The target is a penicillin-binding C-terminal domain-containing protein from unclassified Elusimicrobiota, possibly a single domain of it.

Target sequence: MARNKMKSTTTFEEREIPCHRLASVSIEYPRNGETITHPSYTVQISAIPEAIGVEISIDGGEWLACRESLGLWWYDWERYEPGEHRLLVRISKDGGIVETSTPRRFTVILPS

Starting antibody Fv, with heavy (HC) and light (LC) chains each numbered sequentially: VH: EVQLVESGGGLVKPGGSLKLSCAASGFTFSSYQMSWVRQTPEKRLEWVAMINTRGSYTYYPDSVKGRFTISRDNAKNTLYLQMSSLRSEDTAMYYCARLSSDLYSDYWGQGTLVTVSS VL: DIQMTQSPASQSASLGESVTITCLASQTIYKELAWYQQKPGKSPQLLIYAADKLADGVPSRFSGSGSGTKFSFKISSLQAEDFVSYYCQQSLLKPYTFGGGTKLEIK

Structure prediction before any mutation:
Amino acid sequence: MARNKMKSTTTFEEREIPCHRLASVSIEYPRNGETITHPSYTVQISAIPEAIGVEISIDGGEWLACRESLGLWWYDWERYEPGEHRLLVRISKDGGIVETSTPRRFTVILPS
Amino acid sequence: EVQLVESGGGLVKPGGSLKLSCAASGFTFSSYQMSWVRQTPEKRLEWVAMINTRGSYTYYPDSVKGRFTISRDNAKNTLYLQMSSLRSEDTAMYYCARLSSDLYSDYWGQGTLVTVSS
Amino acid sequence: DIQMTQSPASQSASLGESVTITCLASQTIYKELAWYQQKPGKSPQLLIYAADKLADGVPSRFSGSGSGTKFSFKISSLQAEDFVSYYCQQSLLKPYTFGGGTKLEIK
């Protein structure tokens, strides 16, 4: 079977941002079911203003801190495996962890 | 026909070591993440090690961390589990399992028995 | 670690009846749950993934449901070969923990 080379749509598209969030934290990019073809990718996360921290779990692994910038939260991800991946994010506020996102799924296709 | 065949189990005294092997066939071994799952005499299942496709990432629960090492040789289609500092609670049937893309154990070997007894 | 509480530990039933087995997760695992069947002397086999999707080749009398913290596994119209053990497993966060198992016995 020929190797399927998917488009790399890792950049922020111009999208209407909802007036209010349906959840305390959500992954904006990658989109569910997106295909990533670059060797690095920056995950974009939105959270309620009360969040004092955002953490990410990649493929069910340990919780890693995200950086805050420009009213959003970010994780610079590189050296990942090709194949399917799953992300979770969670917020913290004064008093502890308050909410975890639904899993975000996407696929990585890298040159072999 | 996916096949996973474990070997290397046996009787060992506490504090001892064993190395388990799992020979894989019927699929592209290097394309799949792999794991070891054990089943105690009480029939409880415990996920004890995981390795990604390239071997660059491994994971262990606290119960075995520091004592067990999972590895793979993709050229030989073989998964390994090096066990050291064995304890009586490590007595179990050890299964080699293939992880699906959704991280479920979709194929299992028949297991190899490890007995740790003083 | 996410704890999985499976009930009942054993269940008796007759051929042709239906049974339901329950797993409770200590925190939400969304739909990241699998069910396995284990026949005596054999390794577990995947029956259901993503809480409610049948694995290839699994008879339709097996079904799963639930999301969040409470999950059910049902066998309709029990066959003789179904009187074996069943396990749930969460796959949301490592380590991927199992329920304690349910042994199904024929009356």
């Amino acid at each position: 079977m020929a190797r399927n080379k998917m488009k790399s749509t890792t950049t922020f598209e111009e999208r209407e941002i909802p007036c209010h969030r349906l959840a305390s934290v959500s992954i904006e990019y990658p989109r569910n079911g997106e295909t990533i073809t670059h060797p690095s990718y920056t995950v974009q996360i939105s959270a309620i203003p009360e969040a004092i921290g955002v953490e990410i779990s990649i493929d069910g692994g340990e919780w890693l801190a995200c950086r805050e910038s420009l009213g959003l939260w970010w994780y610079d991800w590189e050296r990942y495996e090709p194949g399917e991946h799953r992300l979770l994010v969670r917020i913290s506020k004064d008093g502890g962890i308050v909410e975890t996102s639904t899993p975000r799924r996407f696929t990585v296709i890298l040159p072999s | 026909e996916v096949q996973l065949v474990e070997s290397g189990g046996g009787l060992v005294k506490p504090g001892g070591s064993l190395k388990l092997s799992c020979a894989a066939s019927g699929f592209t071994f290097s394309s799949y993440q792999m794991s070891w799952v054990r089943q105690t005499p009480e029939k409880r299942l415990e996920w004890v090690a995981m390795i990604n496709t390239r071997g660059s990432y491994t994971y262990y629960p606290d119960s075995v961390k520091g004592r067990f090492t999972i590895s793979r040789d993709n050229a030989k289609n073989t998964l390994y589990l090096q066990m050291s500092s064995l304890r009586s609670e490590d007595t179990a049937m050890y299964y080699c399992a293939r992880l699906s893309s959704d991280l479920y154990s979709d194929y299992w070997g028949q297991g190899t028995l490890v007995t740790v007894s003083s | 670690d996410i704890q999985m509480t499976q009930s009942p530990a054993s269940q008796s039933a007759s051929l042709g009846e239906s049974v339901t087995i329950t797993c409770l997760a200590s925190q939400t695992i969304y739909k990241e749950l699998a069910w396995y069947q284990q026949k005596p002397g054999k390794s577990p086999q995947l029956l259901i993934y993503a809480a409610d999707k049948l694995a290839d080749g699994v008879p339709s009398r097996f079904s799963g449901s639930g999301s969040g913290t409470k999950f059910s596994f049902k066998i309709s119209s029990l066959q003789a070969e179904d009187f074996v053990s069943y396990y749930c497993q969460q796959s949301l966060l490592k380590p991927y923990t199992f329920g304690g198992g349910t042994k199904l016995e024929i009356k």

All structures and outcomes below are computed predictions, and none has been measured.

## Candidate 1: LC position 96

With LC Y96F, the candidate scores far above the starting design and becomes the incumbent. In CDR-L3, LC Tyr96 hydrogen-bonds to the backbone of target Asp59, which phenylalanine, lacking the hydroxyl, only grazes. HC Arg54 also stops packing against target Glu81. These losses do not explain the gain.

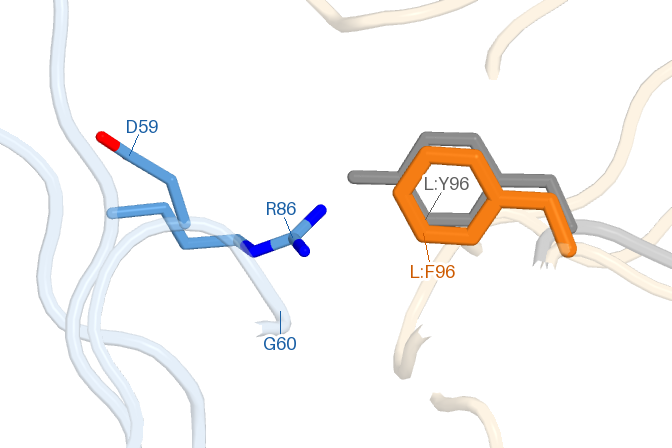
LC Y96F near target Asp59, Gly60 and Arg86, with the old side chain gray, the new one orange and target residues blue. In every panel, a dashed line is a polar contact in that particular model; the discussion ignores those that don't recur across predictions.

## Candidate 2: HC 59, LC 32 and 93

Together, HC Y59E, LC E32T and LC L93R are predicted to be severely damaging, and no reliable pose emerges. Threonine cannot reproduce the salt bridges from LC Glu32 to target Arg86 and Arg105. Arginine puts a charge where LC Leu93 lies against target Gly60, Trp63 and Leu88. Either could matter more than HC Tyr59, which only brushes target Glu62.

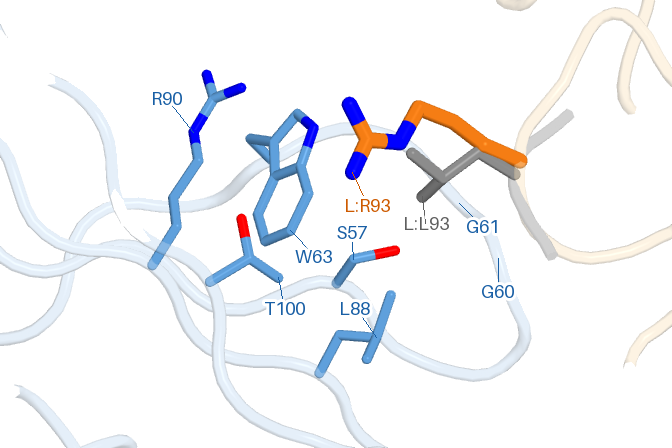
LC L93R, overlaid on the earlier pose, near target Gly60, Trp63 and Leu88.

## Candidate 3: LC position 94

LC K94L is expected to hurt greatly. Like the lysine, leucine packs against target Gly60 and forms a backbone-to-backbone hydrogen bond with it, so the contacts leave the drop unexplained.

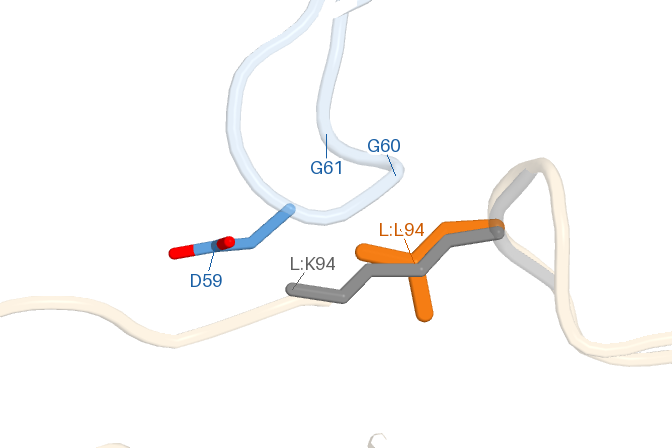
LC K94L beside target Asp59, Gly60 and Gly61.

## Candidate 4: HC position 52

HC N52E is predicted to be tolerated, with no real gain, and the incumbent stays. In CDR-H2, glutamate keeps the asparagine's packing on target Glu81 but loses its hydrogen bond and brings like charge near target Asp59 and Glu81. A new backbone hydrogen bond from HC Arg54 to that glutamate may compensate.

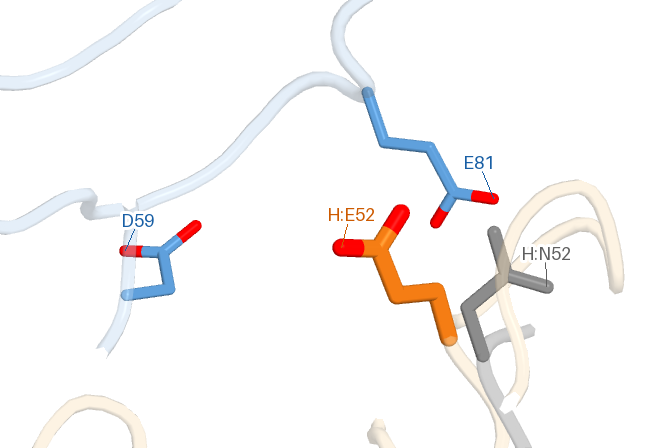
HC N52E near target Asp59 and Glu81.

## Candidate 5: LC 30, 92 and 93

Under LC Y30S, L92D and L93M, the modelled interface deteriorates sharply and cannot be placed with confidence. In the incumbent, LC Tyr30 covers target Ser101 to Pro103 and hydrogen-bonds to the backbone of target Thr100 and Ser101. Both LC leucines touch target Leu88. Removing the ring and adding charge plausibly spoil this nonpolar packing, though no edit is isolated.

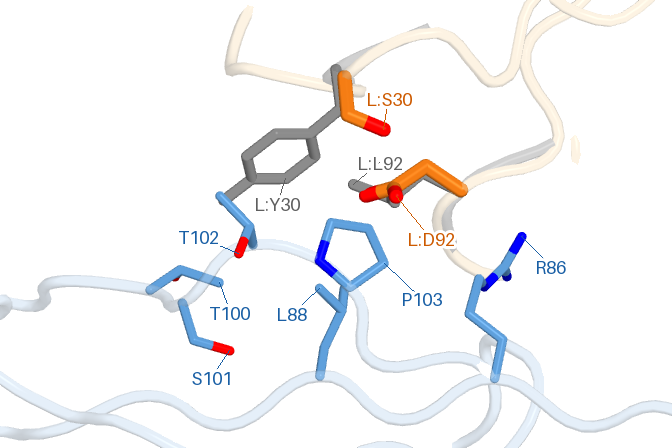
LC L92D and Y30S, overlaid on the earlier pose, near target Arg86, Leu88 and Thr100 to Pro103.

## Candidate 6: HC 53, 57 and 103

The combination of HC T53E, Y57E and L103I scores far below the incumbent, without a trustworthy pose. HC Thr53 hydrogen-bonds to target Glu81 and HC Tyr57 skims target Glu62, so both new glutamates may meet repulsion. The isoleucine could also disturb the packing of HC Leu103 on target Asp59.

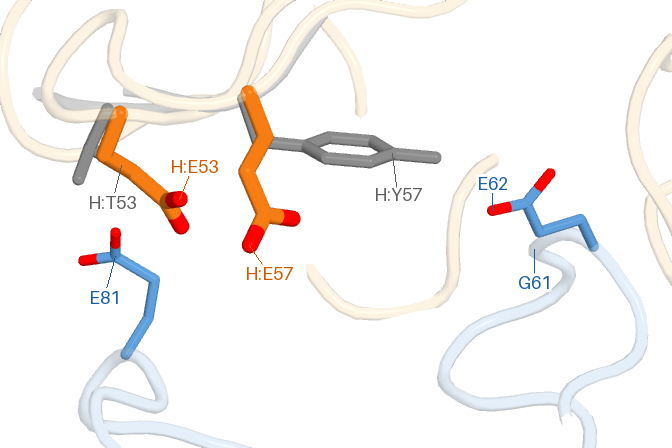
HC T53E and Y57E near target Gly61, Glu62 and Glu81.

## Candidate 7: HC position 53

HC T53K is predicted to be advantageous and is carried forward. The threonine's hydrogen bond to target Glu81 gives way to one from the lysine's backbone, with packing retained. The lysine also bonds to the backbone of target Pro82, while HC Arg54 gains packing and a backbone hydrogen bond to target Glu81. A long, positive side chain appears to suit this acidic loop.

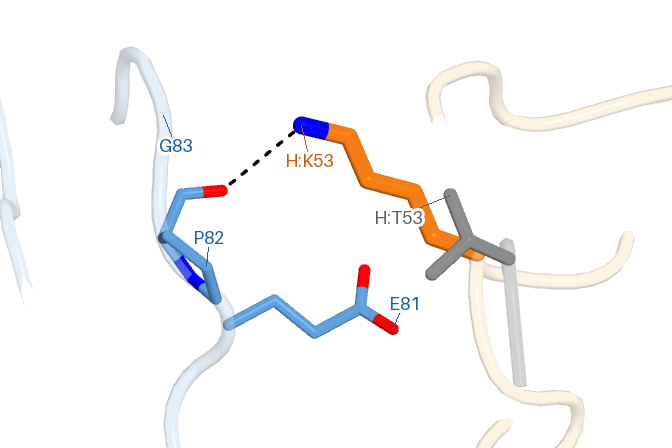
HC T53K beside target Glu81, Pro82 and Gly83.

## Candidate 8: HC 33 and 57, LC 32

Predicted binding is much weaker with HC Q33Y, HC Y57R and LC E32W. Tryptophan packs against target Arg86, Pro103 and Arg105 but forfeits both of the glutamate's salt bridges, a likely cost. HC Arg57 finds no stable partner, and new hydrogen bonds from HC Tyr33 to target Glu81 and from the HC Asp102 backbone to target Arg86 do not compensate.

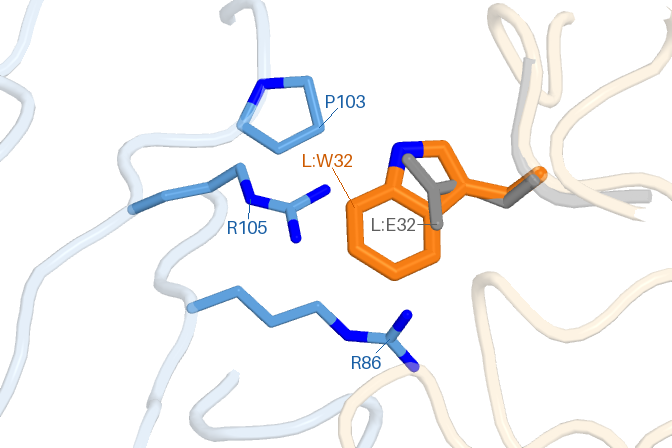
LC E32W against target Arg86, Pro103 and Arg105.

## Candidate 9: HC position 52

HC N52K scores far below the incumbent. Lysine still packs on target Glu81, but loses the asparagine's hydrogen bond and forms no salt bridge. Opposite charge alone is apparently insufficient here.

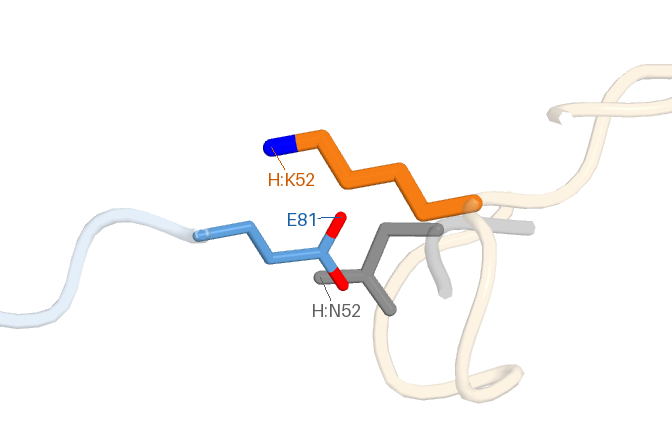
HC N52K beside target Glu81.

## Candidate 10: HC 53, LC 30 and 92

HC K53H, LC Y30Q and LC L92I are jointly expected to hurt badly. Histidine keeps only the bond to target Pro82, and HC Asn52 and Arg54 lose hydrogen bonds to target Glu81, although HC Ser56 gains one. Glutamine preserves the tyrosine's hydrogen bonds but not its packing on target Ser101 to Pro103. Isoleucine retains the leucine's contacts, making the other edits likelier causes.

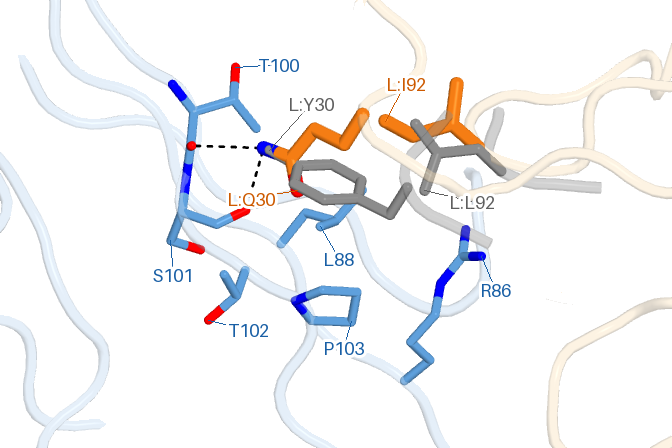
LC Y30Q and L92I near target Arg86, Leu88 and Thr100 to Pro103.

## Candidate 11: HC 53, 101 and 103

With HC K53S, S101N and L103F, the modelled interface deteriorates. The short serine loses the lysine's hold on target Glu81 and Pro82, and the asparagine in CDR-H3 no longer hydrogen-bonds to target Glu84. These losses seem to outweigh the phenylalanine's added packing on target Arg86.

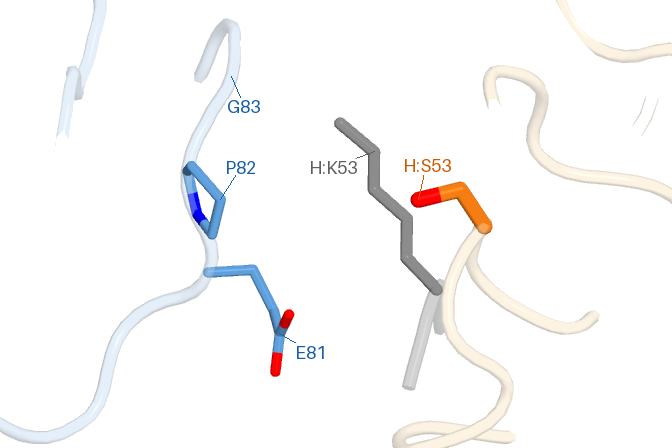
HC K53S near target Glu81, Pro82 and Gly83.

## Candidate 12: HC 101, LC 30 and 93

A candidate carrying HC S101A, LC Y30W and LC L93F scores below the incumbent. Alanine cannot hydrogen-bond to target Glu84, tryptophan keeps the ring packing but loses the bond to target Thr100, and phenylalanine trades target Gly60 and Trp63 for Thr100. The HC gains contacts along target Asp59 to Gly61 and loses some at Glu81, so the cause is hard to assign.

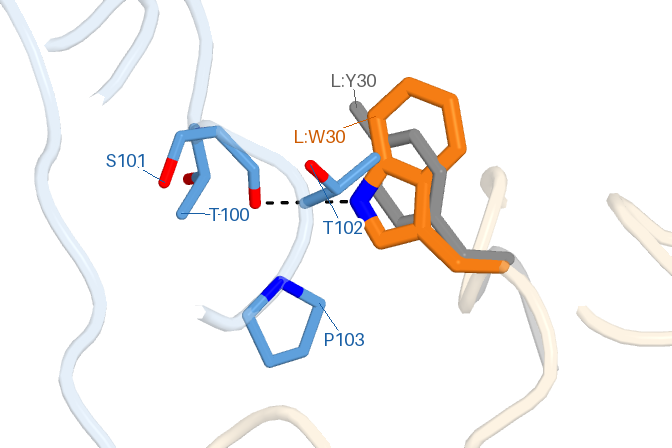
LC Y30W near target Thr100 to Pro103, with the old binder overlaid on the new pose.

## Candidate 13: HC 55, LC 91 and 94

HC G55S, LC S91Y and LC K94L give weaker predicted binding. HC position 55 stays out of steady contact, and the LC positions keep their backbone bonds to target Arg86 and Gly60. However, LC Glu32 loses its salt bridge to target Arg86. That may contribute, as may LC K94L, which is unfavorable alone.

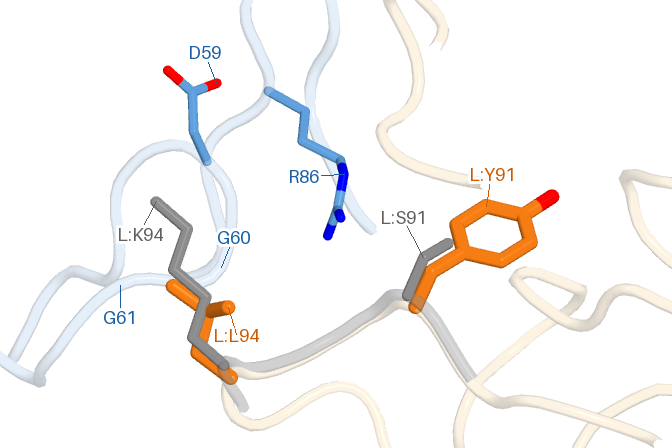
LC K94L and S91Y near target Asp59 to Gly61 and Arg86.

## Candidate 14: HC position 52

HC N52L is predicted to be very damaging. Leucine packs on target Glu81 without the asparagine's hydrogen bond, and HC Arg54 loses its packing there. With glutamate tolerated and lysine not, this position may prefer an oxygen-bearing side chain in this pose.

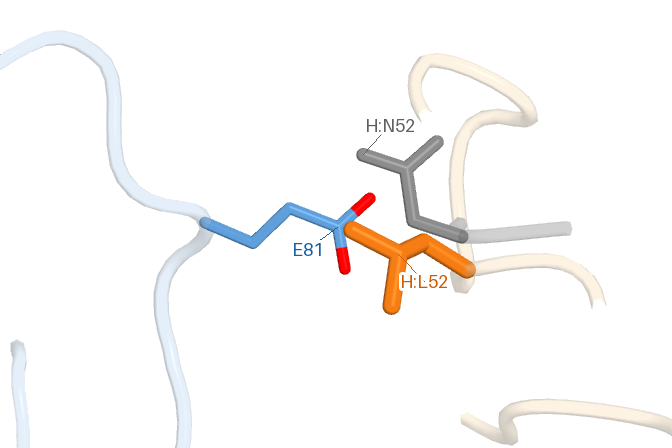
HC N52L beside target Glu81.

## Candidate 15: LC 91, 94 and 96

With LC S91Y, K94P and F96Y, the modelled interface improves, and all three edits enter the incumbent. LC Tyr91 keeps the backbone bond to target Arg86, proline gives up the lysine's contacts with target Gly60, and the restored LC Tyr96 touches the target only lightly.

The gain may come from an HC rearrangement. HC Lys53 now forms a salt bridge with target Glu81, replacing its own backbone bond and the HC Asn52 contacts. HC Gln33 bonds to the backbone of target Asp59, and HC Tyr57 packs on target Gly61. No single edit can be credited.

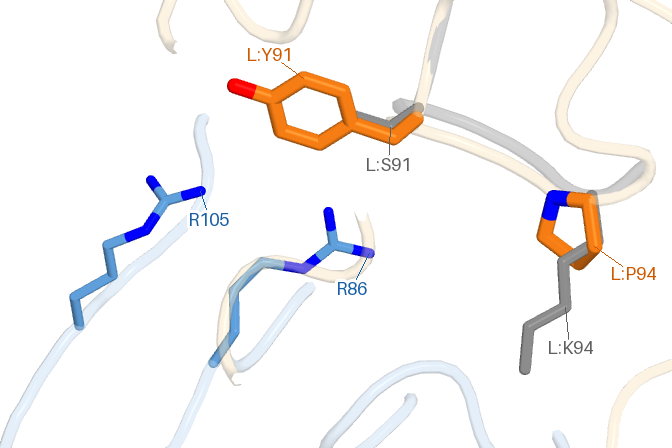
LC K94P and S91Y with target Arg86 and Arg105, the old binder overlaid on the new pose.

## Candidate 16: HC position 103

HC L103K is expected to hurt substantially. Lysine keeps the leucine's packing on target Asp59 and adds a hydrogen bond to its backbone. However, HC Gln33 loses its bond to that residue and HC Lys53 its salt bridge to target Glu81, suggesting that the new contact displaces more useful ones.

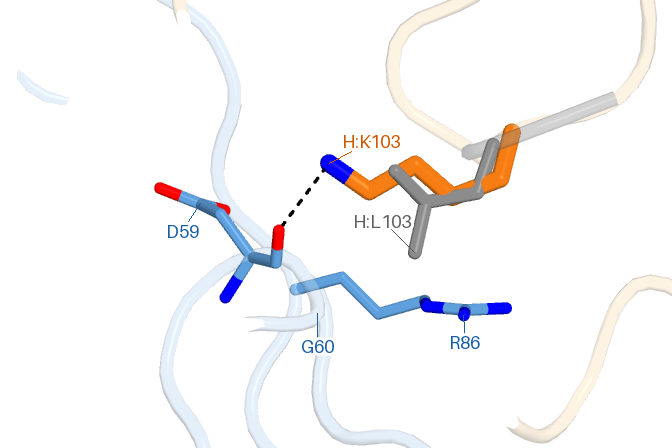
HC L103K near target Asp59, Gly60 and Arg86.

## Candidate 17: HC 54, LC 92 and 96

Predicted binding is far weaker with HC R54K, LC L92Y and LC Y96S. Lysine fails to keep the arginine's salt bridge to target Glu81, and LC Ser96 has no stable contact. LC Tyr92 adds bonds to the backbone of target Thr100 and Ser101, but LC Tyr30 loses its own to the former. The missing salt bridge is a plausible, unisolated cause.

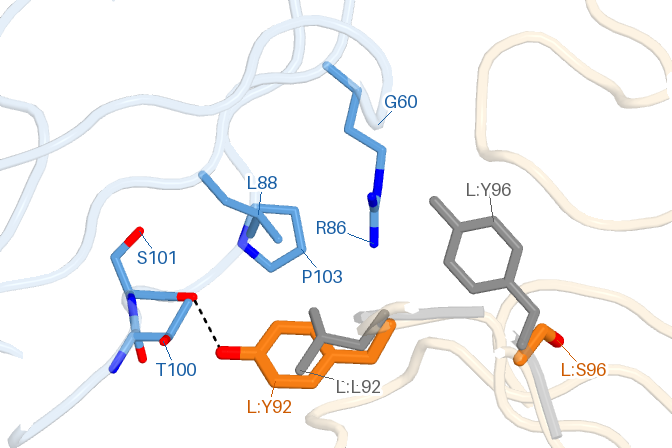
LC L92Y and Y96S near target Gly60, Arg86, Leu88, Thr100, Ser101 and Pro103.

## What the predictions favor

Candidate 15 is the best overall, scoring far above the start with a confidently modelled interface. Its net edits are HC T53K, LC S91Y and LC K94P.

Final sequence: VH: EVQLVESGGGLVKPGGSLKLSCAASGFTFSSYQMSWVRQTPEKRLEWVAMINKRGSYTYYPDSVKGRFTISRDNAKNTLYLQMSSLRSEDTAMYYCARLSSDLYSDYWGQGTLVTVSS VL: DIQMTQSPASQSASLGESVTITCLASQTIYKELAWYQQKPGKSPQLLIYAADKLADGVPSRFSGSGSGTKFSFKISSLQAEDFVSYYCQQYLLPPYTFGGGTKLEIK

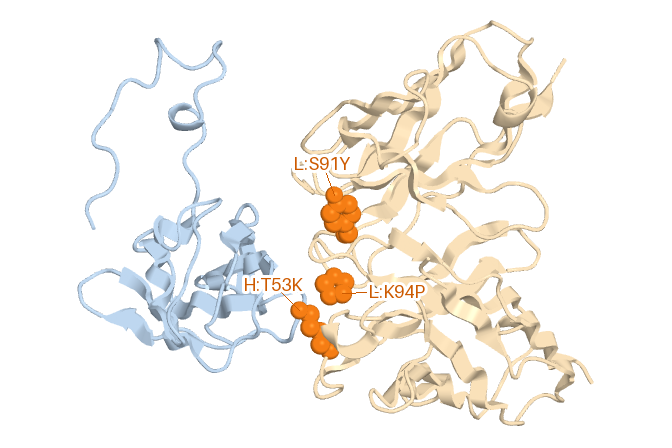
The whole final complex, with the target pale blue, the binder pale orange and side chains that differ from the start as orange spheres.

The predictions favor well-placed complementary charges: HC Lys53 and Arg54 at target Glu81, LC Glu32 at target Arg86 and Arg105, and HC Asp102 at target Arg105. Hydrogen bonds run from HC Ser101 to target Glu84, from HC Gln33 to the target Asp59 backbone, and from the backbone of LC positions 91 and 92 to target Arg86.

Packing appears to call for aromatic rings at LC 30, over target Ser101 to Pro103, and at HC 57, beside target Gly61 and Glu62. Leucines suit LC 92 and 93, against target Leu88 and Trp63, and HC 103, against target Asp59.

On single-edit evidence, the substitutions to avoid are lysine or leucine at HC 52, leucine at LC 94 and lysine at HC 103. Combined edits argue more tentatively against removing the LC Glu32 charge, shrinking LC Tyr30, charging the CDR-L3 leucines or placing glutamate at HC 53 and 57.